# Fitting a helical minibinder to a Ysc84 domain protein

Our target was a Ysc84 actin-binding domain-containing protein from Hyphomicrobiales, possibly just one domain of it. The site was a largely hydrophobic surface of strands and their neighboring loops.

Here is the target sequence: MAGPPREDRTFFRSVEGEWAGAGEIVAGKYKGTKFNCKLSGAESDGKNVMAIGGTCRVGIFSQKMEAKIHWAEGGYRGAFLDGALGKGLDVVGGNIGGGRAIFSLKRNDLNGAMLARMTAHDKMNITISVRVGEGMVPVIGLGLTRVDAVATSSIR

And here is the starting binder, 68 residues long: NEFERVLKEYSKEQQKAILKNIKKALKALKKDPSEKTKKQVAFFVFLQFLRYGPKVLVLFSPVLKLLN

Structure prediction before any mutation:
Amino acid sequence: MAGPPREDRTFFRSVEGEWAGAGEIVAGKYKGTKFNCKLSGAESDGKNVMAIGGTCRVGIFSQKMEAKIHWAEGGYRGAFLDGALGKGLDVVGGNIGGGRAIFSLKRNDLNGAMLARMTAHDKMNITISVRVGEGMVPVIGLGLTRVDAVATSSIR
Amino acid sequence: NEFERVLKEYSKEQQKAILKNIKKALKALKKDPSEKTKKQVAFFVFLQFLRYGPKVLVLFSPVLKLLN
């Protein structure tokens, strides 16, 4: 197969641009902790069908966030949170449709998922979940708004 | 010791980043041990776990002790 399903390209185009928004830890002892992210999305660059990356901040701490997705052997593959050198999370699968993308994340015995939903033309929700026992438990929620004009105005 | 053995499983660039992250987390907790800071540090440690795998928690044990 030469490439991903044609309808999936609509989703990848919708991710393109600049995004900013707030996130929250939604489970566990530290539930309620809030953070902010600024992310750039890019459609295909020849090797990737999609890339999104940037920085999230909580207090004085920052973390580079990155996901790079490509199509190989009839499925989506890639890296999440700078999984270079086999230490981070790998994207080992995915399914896209209806303005939603679900990507399976894996490293050793850790299994997780990232759900990305376009809730409006300029709004995207991301949920990250991890497997605990038999179930998937959402641990992070992130709401993003498209902000392409912000970078131009900040120069002034 | 176990800290040094686990640390050497990472590349030199990863070792530098992990040690910097541990130092920053310890400094933040010692300066302000409030619940707000503890929650922020805990999130940061969780991201380290996701990025570097479960063995990184051995390296973050001094931070985890301050989080209680």
């Amino acid at each position: 197969m030469a490439g991903p399903p044609r309808e999936d390209r609509t989703f990848f185009r919708s991710v393109e641009g600049e995004w900013a928004g707030a996130g929250e830890i939604v489970a566990g002892k530290y539930k309620g902790t809030k953070f902010n992210c600024k992310l750039s999305g890019a459609e295909s660059d020849g090797k990737n069908v999609m890339a999104i990356g940037g920085t999230c901040r909580v207090g004085i701490f920052s973390q580079k966030m990155e996901a790079k997705i490509h199509w190989a052997e009839g499925g989506y593959r890639g890296a999440f949170l700078d999984g270079a050198l086999g230490k981070g999370l790998d994207v080992v699968g995915g399914n896209i449709g209806g303005g939603r993308a679900i990507f399976s994340l894996k490293r050793n015995d850790l299994n997780g998922a990232m759900l990305a939903r376009m809730t409006a033309h300029d709004k995207m929700n991301i949920t990250i979940s991890v497997r605990v026992g038999e179930g998937m438990v959402p641990v992070i929620g992130l709401g993003l708004t498209r902000v392409d004009a912000v970078a131009t105005s900040s120069i002034r | 010791n176990e800290f040094e053995r686990v640390l050497k499983e990472y590349s030199k660039e990863q070792q530098k980043a992990i040690l910097k992250n541990i130092k920053k987390a310890l400094k933040a907790l010692k300066k302000d041990p409030s619940e707000k800071t503890k929650k922020q540090v805990a999130f940061f440690v969780f991201l380290q776990f996701l990025r570097y795998g479960p063995k990184v928690l051995v390296l973050f044990s001094p931070v985890l002790k301050l989080l209680n």

The binder's helix 3 supplied most of the starting interface, meeting target residues such as Ile25, Phe35, Val58 and Ile140, while helix 2 lay against the target loop carrying Ile60 and Phe61. We will compare each mutant with the baseline, meaning the best design up to that point. Keep in mind that all structures and binding changes were predicted by a model, not measured at the bench.

## 1. F46Y

We begin in helix 3 with F46Y, which left predicted binding about the same. Tyrosine kept phenylalanine's contact with the target's Ile140 and also reached Pro138, to no evident benefit. The starting design remained the baseline.

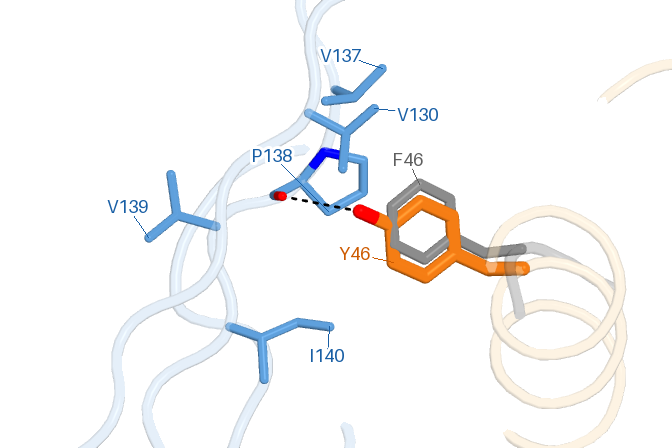
F46Y, with the old side chain gray, the new one orange, and target residues including Pro138 and Ile140 blue. Only one of the repeated predictions is pictured each time, with dashes for its possible hydrogen bonds; a bond that most other predictions lack is treated as absent in the text.

## 2. A25F

A25F, in helix 2, was predicted to diminish binding and was dropped. Alanine had only grazed the target's Phe61. Perhaps there was no room for a ring, but the mutant could not be placed reliably, so that remains a guess.

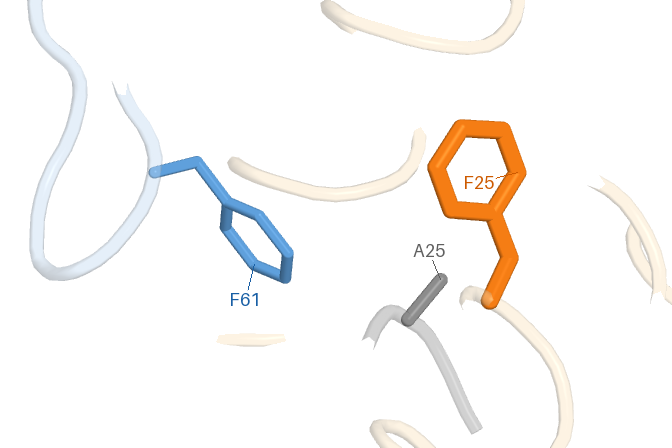
A25F beside the target's Phe61.

## 3. F46V

With F46V, predicted binding was stronger. Valine held on to the target's Ile140 and added Ile25. Elsewhere, the binder's Lys38, Gln40 and Phe49 gained contacts with the target's Tyr30, Phe61 and Val130, respectively. A compact side chain may have let helix 3 settle closer than either aromatic ring allowed. This became the baseline.

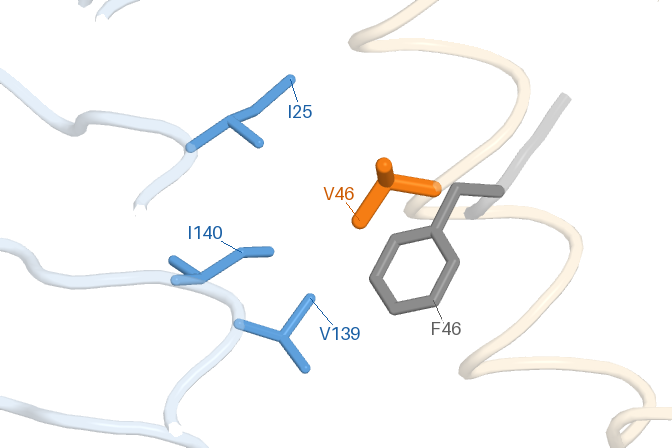
F46V with the target's Ile25, Val139 and Ile140.

## 4. R51E

R51E reversed a charge in helix 3, and predicted binding hardly moved. Arginine had skimmed the target around Gln63 and a nearby loop. Glutamate hydrogen-bonded to Gln63 and to the backbone of Leu85 and Gly86, while its own backbone bonded to Gly88. Such bonds may only repay the cost of shedding water. The baseline stood.

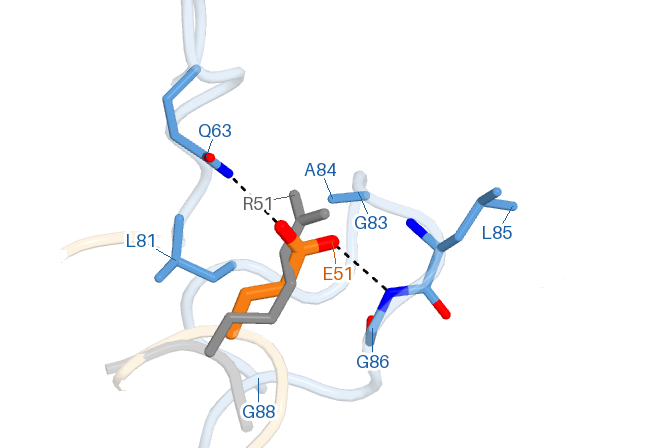
R51E near the target's Gln63, Leu85, Gly86 and Gly88.

## 5. R51Q

The uncharged replacement R51Q likewise made little difference to predicted binding. Glutamine also exchanged arginine's glancing contacts for hydrogen bonds to the target's Gln63 and Gly88, but the binder's Leu50 lost the target's Ile128 and Ile140. Gains and losses may have cancelled, and Arg51 stayed.

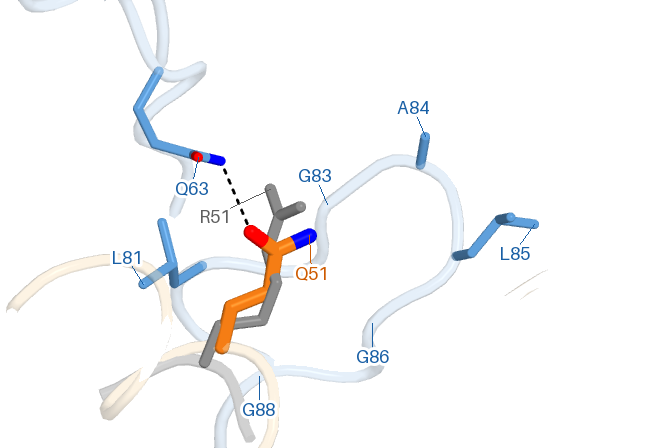
R51Q near the target's Gln63, Gly86 and Gly88.

## 6. L50V

Next door, L50V made the design less likely to bind, by the model. Leucine had rested against the target's Ile128 and Ile140, whereas valine met Phe80 and Leu81. A new salt bridge from the binder's Arg51 to the target's Asp82 apparently could not offset the lost strand contacts, and leucine was retained.

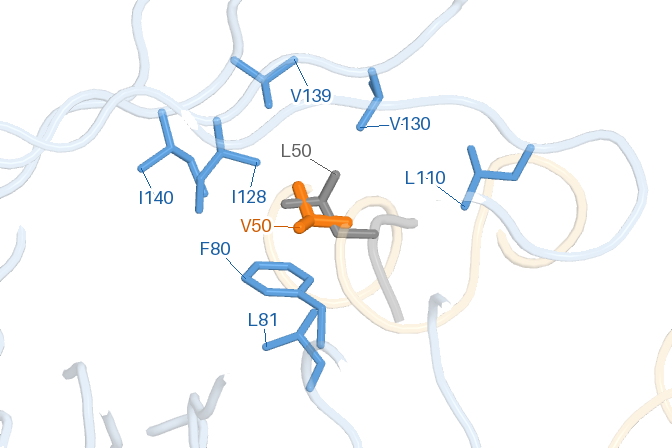
L50V among the target's Phe80, Leu81, Ile128 and Ile140.

## 7. L50M

Predicted binding was far weaker with L50M, which was also discarded. Methionine kept leucine's target partners, Ile128 and Ile140, and added Phe80, so the contacts do not explain the drop. Taken with the valine result, it suggests that leucine's particular shape mattered beyond its hydrophobicity.

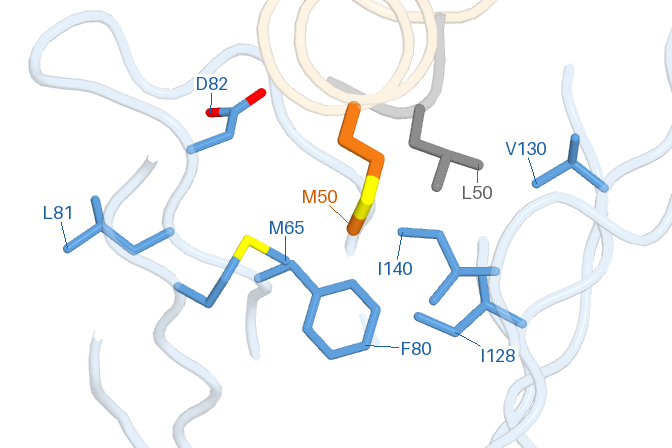
L50M among the target's Phe80, Ile128 and Ile140.

## 8. A28I

Back in helix 2, A28I weakened predicted binding. Alanine had touched the target's Phe61, and isoleucine reached Ile60 as well. The branched bulk may have crowded this loop, and the baseline kept alanine.

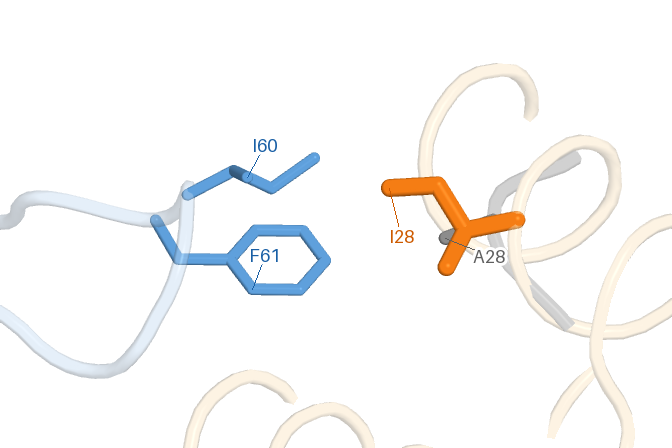
A28I against the target's Ile60 and Phe61.

## 9. K24M

The K24M mutant was about as likely to bind as the baseline, by the model. From helix 2, lysine had contacted the target's Ile60 and Phe61 and hydrogen-bonded to the Ile60 backbone. Methionine kept only Phe61, suggesting that the bond contributed little. The baseline was unchanged.

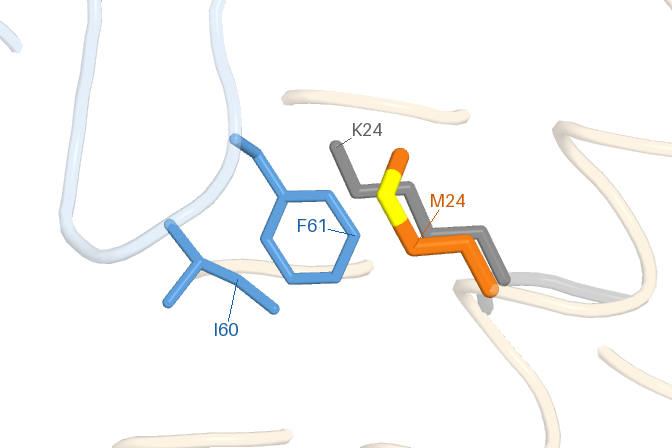
K24M beside the target's Ile60 and Phe61.

## 10. F43M

F43M, in the middle of helix 3, was predicted to diminish binding. Methionine retained the target's Phe35 and Val58 but traded Cys56 and Phe61 for Ile25 and Thr33. The binder's Lys38 also lost the target's Tyr30, and Leu50 lost Ile140. A flexible chain may have seated the helix less well, and it was not kept.

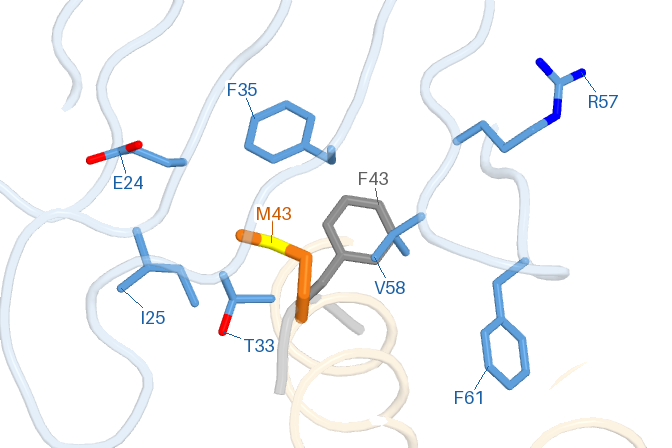
F43M with the target's Ile25, Thr33, Phe35, Val58 and Phe61.

## 11. A28S

A28S had no appreciable effect on predicted binding and was not carried forward. Serine touched the target's Phe61 just as alanine had. Recall the isoleucine here: size seems to have mattered more than polarity at this helix 2 position.

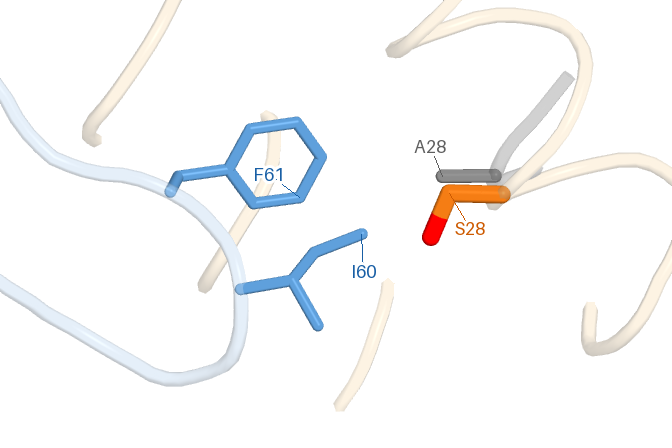
A28S against the target's Ile60 and Phe61.

## 12. L47W

L47W was predicted to boost binding. From helix 3, leucine had contacted only the target's Gln63. Tryptophan kept it and extended to Phe35, Met65, Leu81, Ile128 and Ile140, so its broad ring probably covered hydrophobic surface that leucine had left open. A backbone hydrogen bond also appeared between the binder's Arg51 and the target's Arg107. Our baseline was now F46V/L47W.

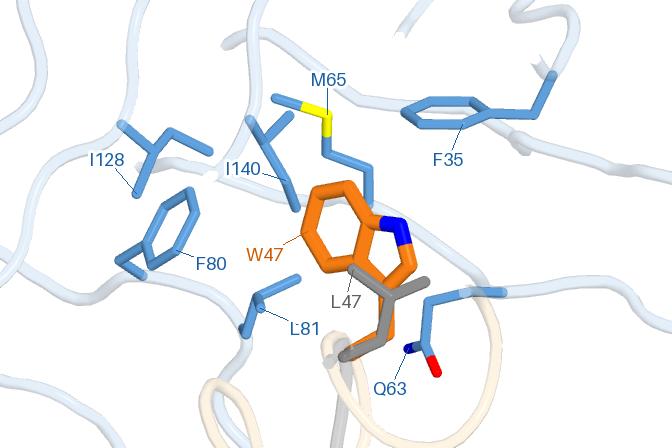
L47W among the target's Phe35, Gln63, Met65, Leu81, Ile128 and Ile140.

## 13. F49Y

Predicted binding held steady with F49Y, further along helix 3. Either ring lay against the target's Leu110 and Val130. The binder's Leu50 gained the target's Val139, while Arg51 lost its bond to Arg107. With no net advantage, phenylalanine stayed.

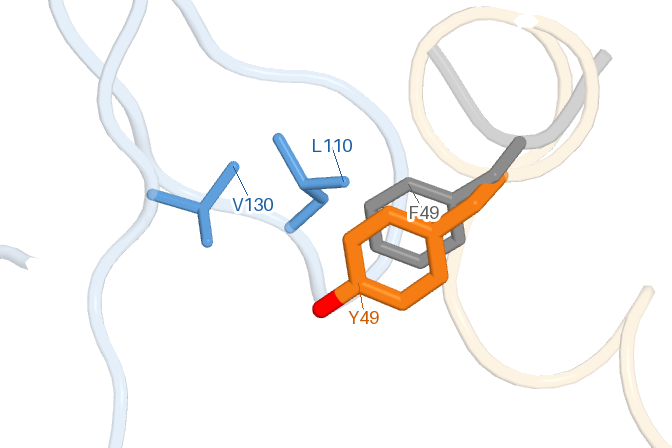
F49Y beside the target's Leu110 and Val130.

## 14. K39V

By the model, the K39V mutant was less likely to bind, and it was set aside. Early in helix 3, lysine had spanned the target's Tyr30 and Thr33. Valine reached only Thr33, and the binder's Lys38 lost Tyr30 too, as Arg51 lost its backbone bond. Lysine's long hydrocarbon stem can lie along an aromatic ring, and valine was probably too short for that.

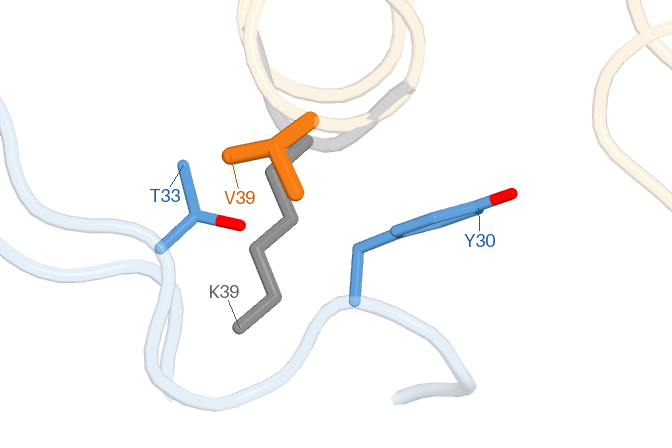
K39V with the target's Tyr30 and Thr33.

## 15. F43V

With F43V, predicted binding was far stronger. Valine kept the target's Phe35 and Val58, gave up Cys56, Arg57 and Phe61, and picked up Ile25 and Thr33. The binder's Trp47 shifted from the target's Leu81 and Ile140 to Arg57 and Val58, and the binder's Glu35 gained a hydrogen bond to the target's Tyr30.

Notice that methionine had met the same target residues as valine, so those partners alone cannot explain the gain. Valine's compactness may have made room for the tryptophan, although methionine was tried only before Trp47 was present. The baseline became F43V/F46V/L47W.

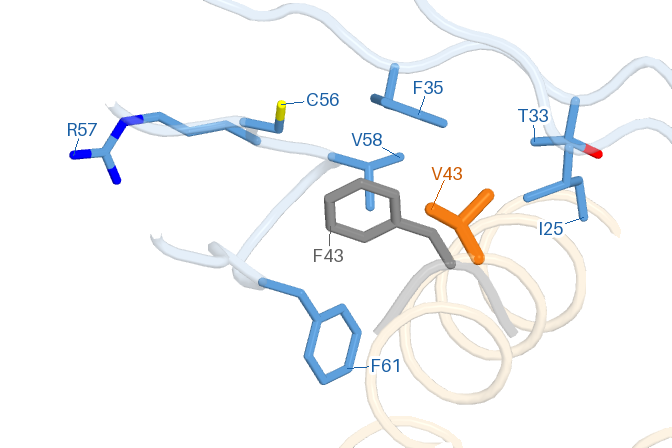
F43V with the target's Ile25, Thr33, Phe35 and Val58.

## 16. K38I

K38I left predicted binding essentially level and was not adopted. Isoleucine preserved lysine's contact from helix 3 to the target's Tyr30. Hydrogen bonds from the binder's Glu35 and Leu67 to the target's Tyr30 and Lys29 disappeared, which suggests that neither was essential.

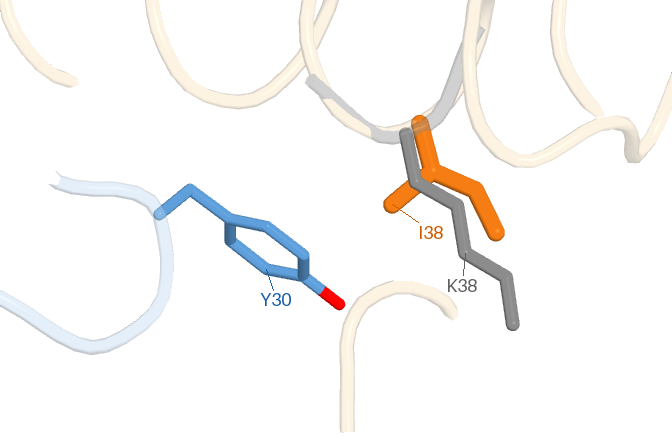
K38I beside the target's Tyr30.

## 17. F49Y

On this newer baseline, F49Y was again neutral for predicted binding. Tyrosine met the target's Leu110 and Val130 as phenylalanine had, and its hydroxyl found no new partner. Phe49 remained.

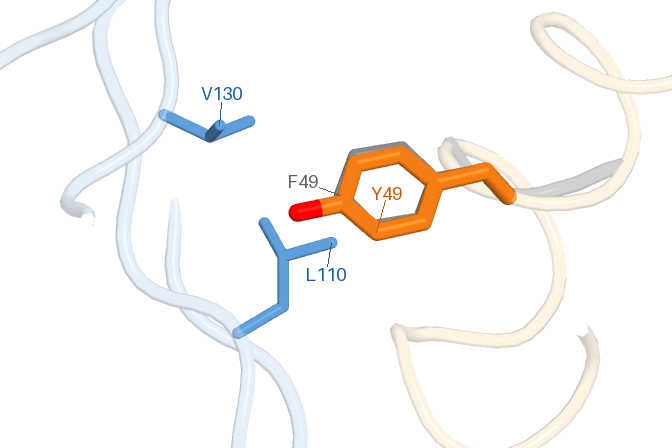
F49Y with the target's Leu110 and Val130.

## 18. F44L

The model rated F44L about as likely to bind as the baseline, which stayed in place. Leucine maintained this helix 3 position's contact with the target's Phe61, so an aromatic ring seemed unnecessary. The binder's Glu35 and Pro54 lost contacts with the target's Tyr30 and Asp109 at no evident cost.

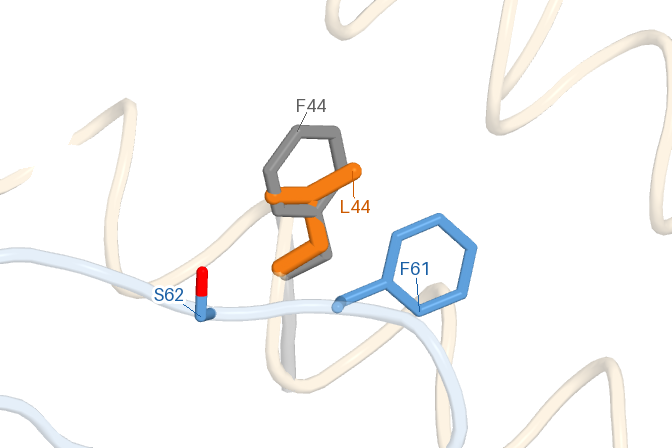
F44L near the target's Phe61 and Ser62.

## 19. Y52W

Y52W produced no clear change in predicted binding and was not kept. At the end of helix 3, tyrosine had just brushed the target's Leu85, and tryptophan made fuller contact. That loop residue may have been too peripheral to matter.

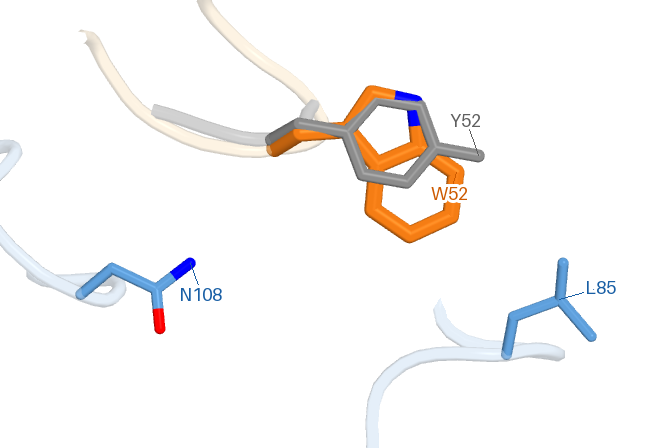
Y52W near the target's Leu85 and Asn108.

## What this target wants from a binder

The best design overall was F43V/F46V/L47W, with a confidently modelled interface and far stronger predicted binding than the start.

Here is its sequence: NEFERVLKEYSKEQQKAILKNIKKALKALKKDPSEKTKKQVAVFVVWQFLRYGPKVLVLFSPVLKLLN

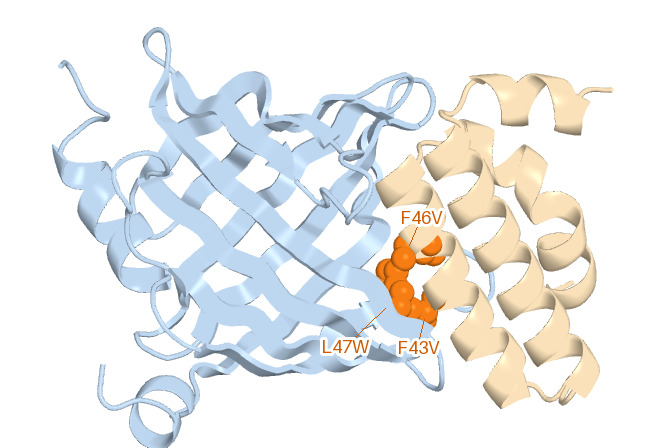
The whole final complex, with the target pale blue, the binder pale orange, and the F43V/F46V/L47W side chains as orange spheres.

So what should you take away? The predictions favored a hydrophobic face on helix 3 with its bulk in particular places. That meant compact valines at binder positions 43 and 46, over the target's Ile25, Phe35 and Ile140, beside a broad tryptophan at 47 reaching Val58, Gln63 and Met65. They also favored leucine at 50, against the target's Ile128 and Ile140, and lysine's long chain at 39, across Tyr30 and Thr33.

There was more freedom around that core. Binder position 44 accepted phenylalanine or leucine, and 49 accepted phenylalanine or tyrosine, while extra hydrogen bonds at 51 brought no predicted gain.

As for what to avoid, the predictions disfavored bulk at binder positions 25 and 28 near the target's Phe61, methionine at 43 or 50, and shortening to valine at 39 or 50. Against this target, how the side chains fitted together appeared to matter more than simply adding contacts.